How does an antibody grip a surface where acidic and basic side chains mingle with exposed aromatic rings, and much of the structure is loop? That is the problem posed by this site on an Immunity protein 63 domain-containing protein from Paenibacillus. Covering nonpolar surface is generally favorable, but every polar group buried along with it gives up water and needs something in return.

The target sequence: MSEQKSEIEAVITPLGYLYGRDAIYVDKLYYGLGRRMTLAGEFNGALASKSESDDFVMYTLRFEGVFYFNMVELDLYSDQLPPGQSDIKSNWLEYRQSPLLERAQQNQELKELRHFILFTYDDVFEIACQRYELELHPNKSNAE

The starting antibody Fv: VH: QVQLQESGPGLVKPSQTLSLTCSFSGFSLNTRGIGVGWIRQPSGKGLEWLAYINLRGRANYNPSLKSRLTISKDTSKNQVSLKITSVTAADTAVYFCARLAGNSLDYWGQGTLVTVSS VL: DIQMTQSTSSLSASVGDRVTITCRASQRIHRFLAWYQQKPGKAVKLLIYYASRLHSGVPSRFSGSGSGTDYTLTISSLQQEDFATYFCQQAFDDTLTFGQGTKLEIK

Predicted complex (target, then binder):
């Protein structure tokens, strides 16, 4: 086999991969009716692989069809990640395989579920959802 | 204006604990993406990173020295401290503190010489 | 453990020369690489971060390039004040590893 498929992969953003303790901050978390969840905060441009600036970039990350959500304080996080691509480091990862996804595939309504883990400055978020939308907001130095 | 200044004992006897303090101004450790680190340089040799600490006080240590190092902060005093236990002559060096912004050390102190001698 | 190698420990050059200093990482570091200048009796100065971004106040004759494992610092027209020791430093993992340094001396 010329390539090996990993169980977890990095999520690429418009800023590329975000990696490091200070790479992702969450300022607001909202869980709304209809299985919606929103994270808002800042990405650190200095820790983004494709950013042209060191400036922090505000983001809004909206998850829809949320069927699983878990948050644990970063220093209390004890689970081990499955093996993945060893030369790509990212705070935002997507499971290719997981026990949760295996159970979801047995249910026609959930067979397209996606399973994410997000390492932020304070907390680790684990989210299973049907889709997401990431919006970046222009910072002051890039305006007009 | 960002400034950092190291202070330390100058002379420390072998087997004792070396204590260093970094006092800084022009920034706060309450700022996202900002930390303070310690680097040392033995005479005529290269730079060796020791540790850094950031907003939540989470410490990162040079793995080869981790068992002997403790970094801590006092955010209200704008100070970061480093302790090195069980010192030997190999710990004789100039010690620098520097501001970590993202993943680079953008402002450095002038350094303080610490000599480990009987 | 990521090791950083500066294969040239000392380099002689004249004012006005173009100078290139190299740094190699033991693995890919994805451009998380900084360059520093050290002169005796003076504070260390950051020159370049994220492989090619110029730090505030650094003269434009300094530039950085590279990707993967191989990185360079270039001084396009050497000035008298540029004679110093230059260090690379990686920050791809949660450690900060420096190269051994390259001393740039007047010829």
């Amino acid at each position: 086999m010329s390539e090996q498929k990993s169980e977890i992969e990095a999520v690429i953003t418009p800023l590329g991969y975000l990696y490091g303790r200070d790479a992702i901050y969450v300022d607001k978390l909202y869980y709304g009716l209809g299985r919606r969840m929103t994270l808002a905060g800042e990405f650190n441009g200095a820790l983004a692989s494709k950013s042209e600036s060191d400036d922090f970039v505000m983001y809004t990350l909206r998850f829809e069809g949320v069927f699983y959500f878990n948050m644990v304080e970063l220093d209390l996080y004890s689970d081990q990640l499955p093996p993945g691509q060893s030369d790509i480091k990212s705070n935002w990862l997507e499971y290719r395989q997981s026990p949760l996804l295996e159970r979801a595939q047995q249910n026609q309504e959930l067979k397209e579920l996606r399973h994410f883990i997000l390492f932020t400055y304070d907390d680790v978020f684990e989210i299973a959802c049907q889709r997401y939308e990431l919006e970046l907001h222009p910072n002051k130095s890039n305006a007009e | 204006q960002v400034q950092l200044q190291e202070s330390g004992p100058g002379l420390v006897k072998p087997s004792q604990t070396l204590s260093l303090t970094c006092s800084f101004s022009g920034f706060s450790l309450n700022t996202r993406g900002i930390g303070v680190g310690w680097i040392r340089q033995p005479s005529g040799k290269g730079l060796e990173w020791l540790a850094y600490i950031n907003l939540r006080g989470r410490a990162n240590y040079n793995p080869s020295l981790k068992s002997r190092l403790t970094i801590s902060k006092d955010t209200s005093k704008n100070q970061v401290s480093l302790k090195i236990t069980s010192v030997t002559a190999a710990d004789t060096a100039v010690y620098f503190c520097a501001r970590l912004a993202g993943n680079s050390l953008d402002y450095w102190g002038q350094g303080t010489l610490v000599t480990v001698s009987s | 453990d990521i090791q950083m190698t500066q294969s040239t420990s000392s380099l002689s050059a004249s004012v006005g020369d173009r100078v290139t200093i190299t740094c190699r990482a033991s693995q890919r570091i994805h451009r998380f690489l900084a360059w520093y200048q050290q002169k005796p009796g003076k504070a260390v100065k950051l020159l370049i971060y994220y492989a090619s971004r110029l730090h505030s106040g650094v003269p434009s004759r300094f530039s950085g390039s590279g990707s993967g494992t191989d990185y360079t610092l270039t001084i396009s027209s050497l000035q008298q004040e540029d004679f110093a020791t230059y260090f690379c430093q990686q920050a791809f993992d949660d450690t900060l590893t420096f190269g051994q340094g390259t001393k740039l001396e007047i010829k």

All structures and binding changes here are computed by a model, and none is measured. H: and L: mark the antibody's heavy and light chains, each numbered sequentially, while unprefixed residues belong to the target. Each mutant is made from, and compared with, the working design, meaning the best so far.

What does H:N54D do in CDR-H2? It is predicted to strengthen binding greatly, and it enters the working design. Asparagine and aspartate both hydrogen-bond to Tyr121, but their neighbors shift. H:Arg58 trades a salt bridge with Asp75 for one with Asp122 and bonds to the Tyr121 backbone. H:Arg56 loses a hydrogen bond to Tyr121 but escapes the like charge of Arg21. The new negative charge may help arrange these two arginines.

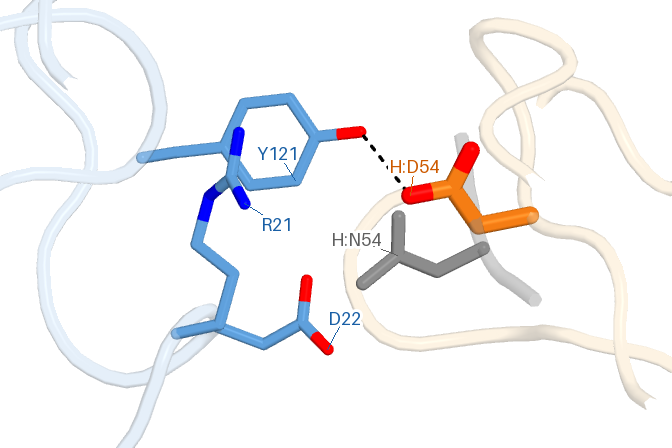
H:N54D near Arg21, Asp22 and Tyr121, with the old side chain gray, the new one orange and target residues blue. Each close-up shows one of several predicted models, with close polar atoms joined by dashes; the text follows the consensus of the predictions, so the two can differ.

How does H:G33P fare in CDR-H1? It is predicted to bind much worse, and no reliable pose emerges. The glycine's backbone hydrogen-bonds to Tyr25. Proline lacks an amide hydrogen and restricts backbone angles, either of which could upset that arrangement.

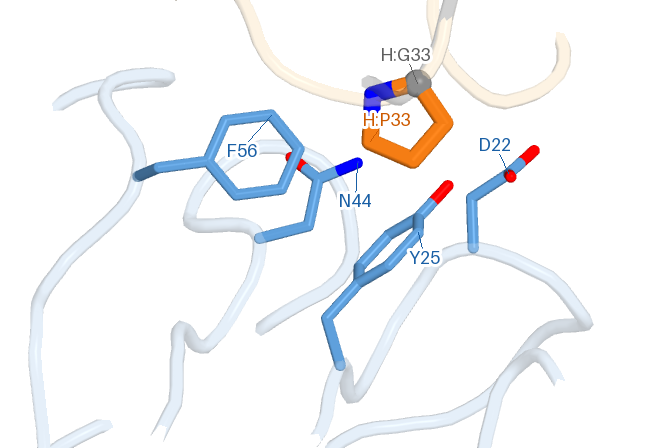
H:G33P overlaid on the earlier pose, near Tyr25 and Phe56.

What about H:R32T, next door? The edit is predicted to be strongly deleterious. Arginine lies against Tyr25 and Phe56 while forming salt bridges with Asp27 and Glu42. The mutant's placement is uncertain, but short, uncharged threonine seems poorly suited to either job.

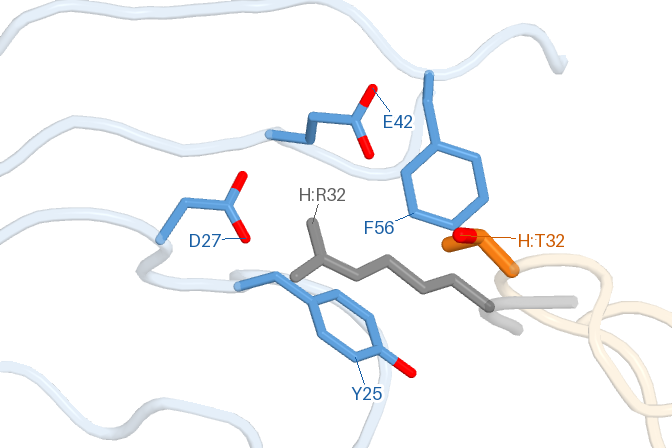
H:R32T on the earlier pose, with Tyr25, Asp27, Glu42 and Phe56.

What happens with L:H30F in CDR-L1? It is predicted to be neutral, so histidine stays. Both rings rest against Asp87 and Lys89, but only histidine bonds to the Asp87 backbone. That hydrogen bond apparently adds little net benefit.

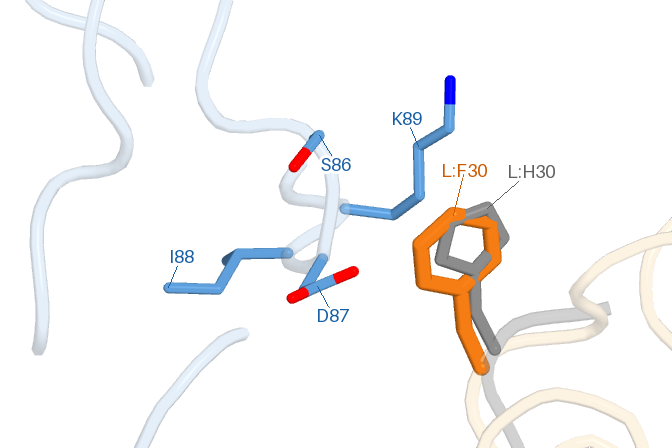
L:H30F beside Asp87 and Lys89.

How does CDR-L2 respond to L:R53F? Binding is predicted to weaken sharply, with no dependable structure for the complex. In the working design, arginine hydrogen-bonds to the backbone of Ala48 and Ser49. A phenyl ring has no donors, which may explain the loss.

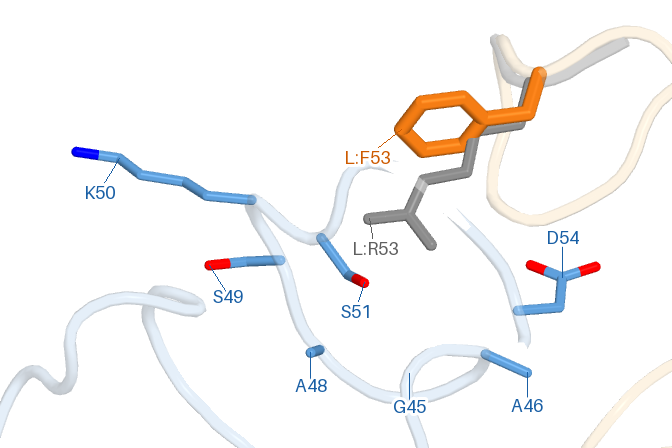
L:R53F on the earlier pose, near Ala48 and Ser49.

What does H:G102W do in CDR-H3? This mutant is predicted to bind far worse. Glycine only grazes Leu47, but sparse contact need not mean spare room. Tryptophan may crowd the interface or distort the loop, though its position is too uncertain to say.

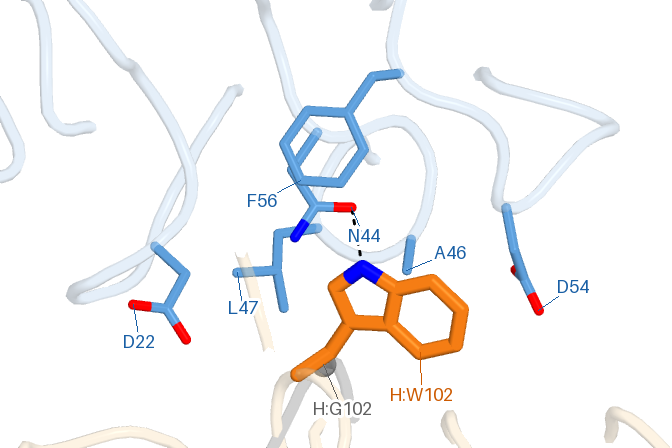
H:G102W near Asn44, Ala46 and Leu47.

And L:R53M, back in CDR-L2? It is predicted to be highly deleterious, again without a trustworthy pose. Methionine is long and flexible like arginine, yet cannot donate hydrogen bonds to Ala48 and Ser49. This suggests that arginine's polar tip is what matters.

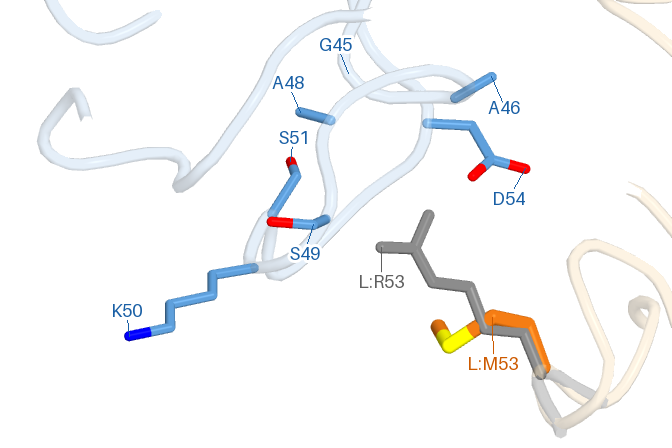
L:R53M on the earlier pose, beside Ala48 and Ser49.

What comes of H:R32M in CDR-H1? The edit is predicted to weaken binding greatly and leaves the pose unresolved. Methionine could in principle cover Tyr25 and Phe56, but it offers Asp27 and Glu42 no charge. Nonpolar length alone appears insufficient.

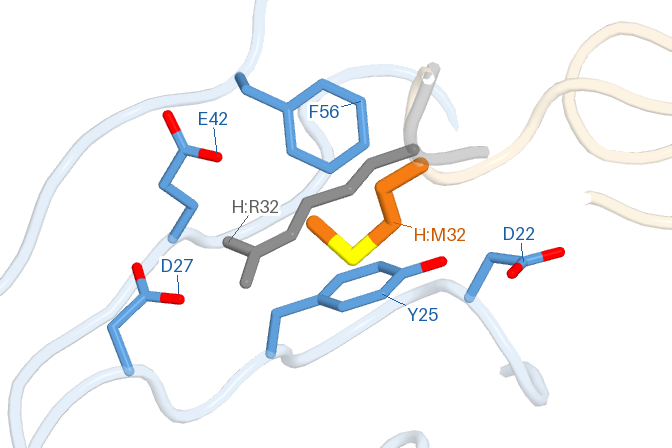
H:R32M on the earlier pose, among Tyr25, Asp27, Glu42 and Phe56.

How does L:F32W fare in CDR-L1? It is predicted to be beneficial and is carried forward. Phenylalanine contacts Tyr19, whereas the larger indole spans both Tyr19 and Leu47, probably burying more nonpolar surface. The backbone of L:Phe92 also gains a hydrogen bond to Tyr19.

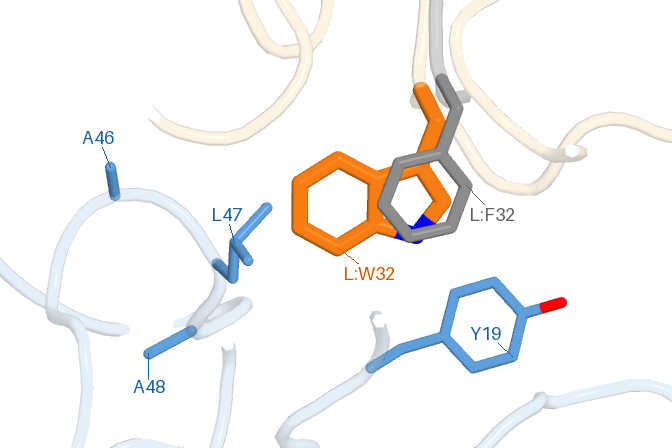
L:F32W beside Tyr19 and Leu47.

What about L:W32Y at the same position? Tyrosine is predicted to bind worse, so tryptophan remains. The smaller ring still meets Tyr19 but no longer reaches Leu47, the likely source of the cost.

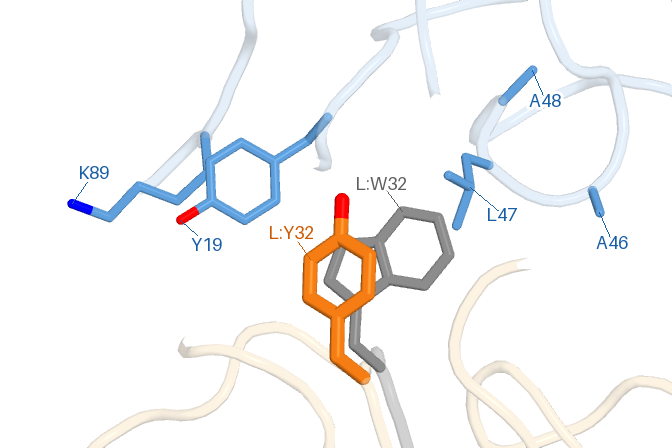
L:W32Y with Tyr19 and Leu47.

What does H:R56Y do in CDR-H2? It is predicted to weaken binding substantially. Tyrosine preserves the packing against Tyr121 but forfeits the salt bridge to Asp122. H:Leu55 also loses contact with Tyr121, and H:Gly33 its bond to Tyr25, so the arginine may help seat the surrounding loops.

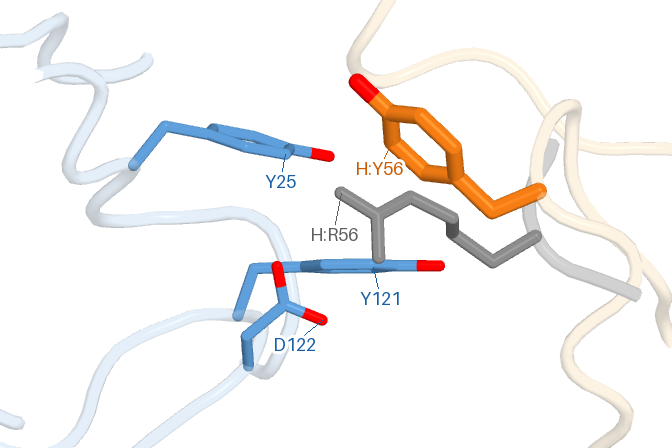
H:R56Y near Tyr25, Tyr121 and Asp122.

How does H:L55F/L:R28G/L:F92V turn out? The combination is predicted to bind better and becomes the working design. In CDR-H2, H:Phe55 touches Tyr25 as well as Tyr121, where leucine reaches only the latter. In CDR-L3, L:Val92 retains the contacts with Tyr19 and Lys89, including the backbone bond to Tyr19. Against this, removing L:Arg28 from CDR-L1 costs a salt bridge to Asp87, and H:Gly33 loses its bond to Tyr25. The added aromatic packing is a plausible benefit, but no single edit can take the credit.

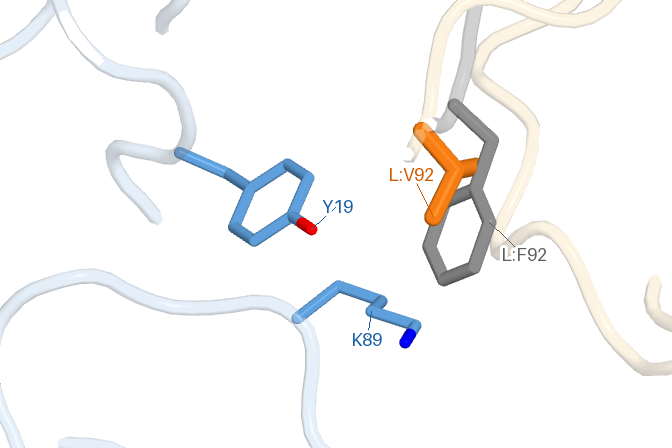
L:F92V beside Tyr19 and Lys89.

What about H:R32Y/H:R58G/H:N103D, with one edit in each heavy-chain CDR? It is predicted to be strongly deleterious, and the complex cannot be modelled with confidence. The edits remove the charge that pairs with Asp27 and Glu42, delete the side chain lying against Arg21, and put an acid where asparagine meets nonpolar Leu47. Any of these could contribute.

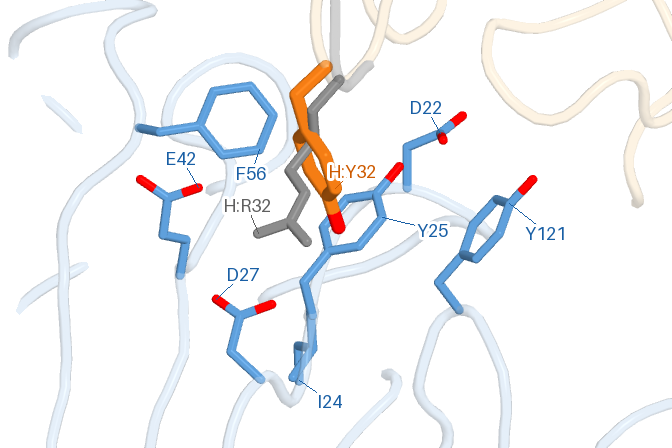
H:R32Y on the earlier pose, with Tyr25, Asp27, Glu42 and Phe56.

How does L:H30G/L:W32L/L:L96F fare? Predicted binding is about the same, and the working design stands. In CDR-L1, glycine gives up histidine's hydrogen bond and merely brushes Asp87 and Lys89, while leucine keeps Tyr19 but loses Leu47. L:Tyr50 now contacts Leu47, perhaps compensating. Neither L:Leu96 nor its replacement in CDR-L3 consistently touches the target.

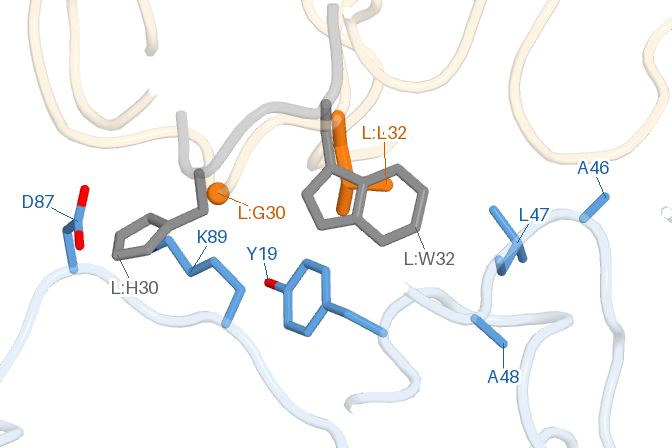
L:W32L/L:H30G near Tyr19, Leu47, Asp87 and Lys89.

And L:W32L alone? It is predicted to be neutral, so tryptophan is retained. Leucine again contacts only Tyr19, and L:Val92 loses its backbone bond there. However, L:Tyr50 settles against Leu47 and Ala48, and L:Arg53 gains a bond to the Gly45 backbone. These adjustments, absent from the L:W32Y mutant, may explain why leucine is better tolerated.

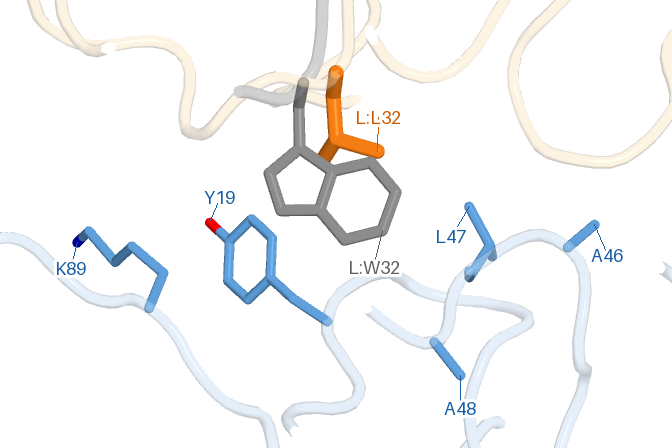
L:W32L with Tyr19, Leu47 and Ala48.

What happens with H:G102Y in CDR-H3? It is predicted to bind much worse. Glycine lightly touches Asn44, Ala46 and Leu47, whereas tyrosine presses against Ala46 and the target's Asp54. These contacts alone do not explain the drop, though together with the tryptophan result it suggests a need for glycine's small size or backbone freedom.

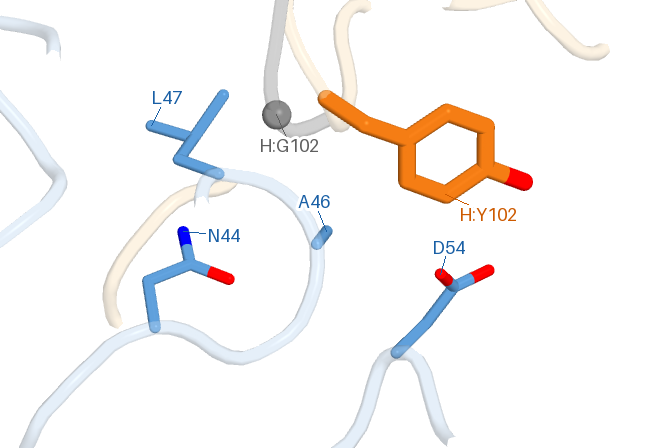
H:G102Y near the target's Asn44, Ala46, Leu47 and Asp54.

What does H:R32E do in CDR-H1? The charge reversal is predicted to weaken binding severely, and it yields no reliable pose. Where arginine pairs with Asp27 and Glu42, glutamate would presumably repel both.

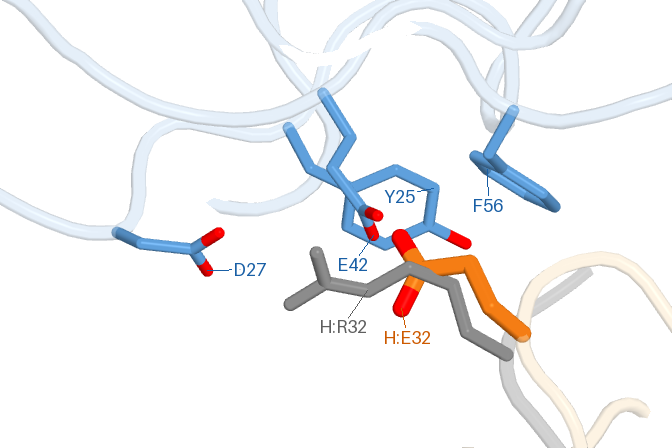
H:R32E on the earlier pose, beside Tyr25, Asp27, Glu42 and Phe56.

The best design in the series carries H:N54D/H:L55F/L:R28G/L:F32W/L:F92V. Its interface is modelled with confidence, and it is predicted to bind far better than the start.

Its sequence: VH: QVQLQESGPGLVKPSQTLSLTCSFSGFSLNTRGIGVGWIRQPSGKGLEWLAYIDFRGRANYNPSLKSRLTISKDTSKNQVSLKITSVTAADTAVYFCARLAGNSLDYWGQGTLVTVSS VL: DIQMTQSTSSLSASVGDRVTITCRASQGIHRWLAWYQQKPGKAVKLLIYYASRLHSGVPSRFSGSGSGTDYTLTISSLQQEDFATYFCQQAVDDTLTFGQGTKLEIK

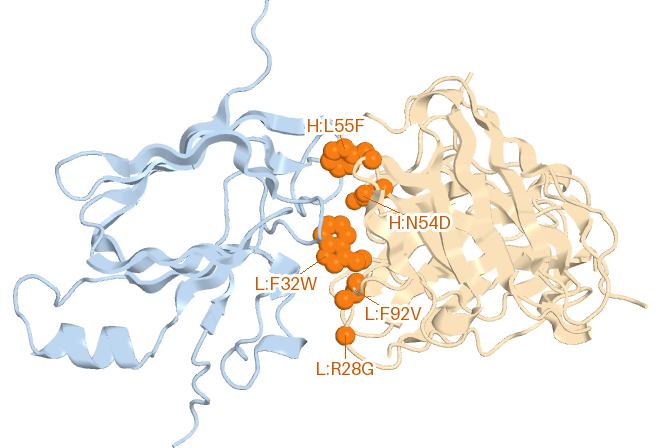
The final complex, with the target pale blue, the antibody pale orange and side chains that differ from the start as orange spheres.

The predictions favor arginine where the target offers acids or backbone carbonyls. H:Arg32 pairs with Asp27 and Glu42 while covering Tyr25 and Phe56, H:Arg56 pairs with Asp122, and L:Arg53 bonds to the backbone of Ala48 and Ser49. They also prefer H:Asp54 to asparagine as a partner for Tyr121.

Around these polar contacts, the predictions favor nonpolar cover for Tyr19 and Leu47, supplied by L:Trp32 or by leucine with help from L:Tyr50. H:Phe55 against Tyr25 and Tyr121 fits the same pattern, though it is supported only as part of a combination. L:His30 appears replaceable, and valine suffices for the contacts of L:Phe92. The changes to avoid, on these predictions, are uncharged or acidic replacements for the three key arginines, proline in place of H:Gly33, and a bulky ring in place of H:Gly102.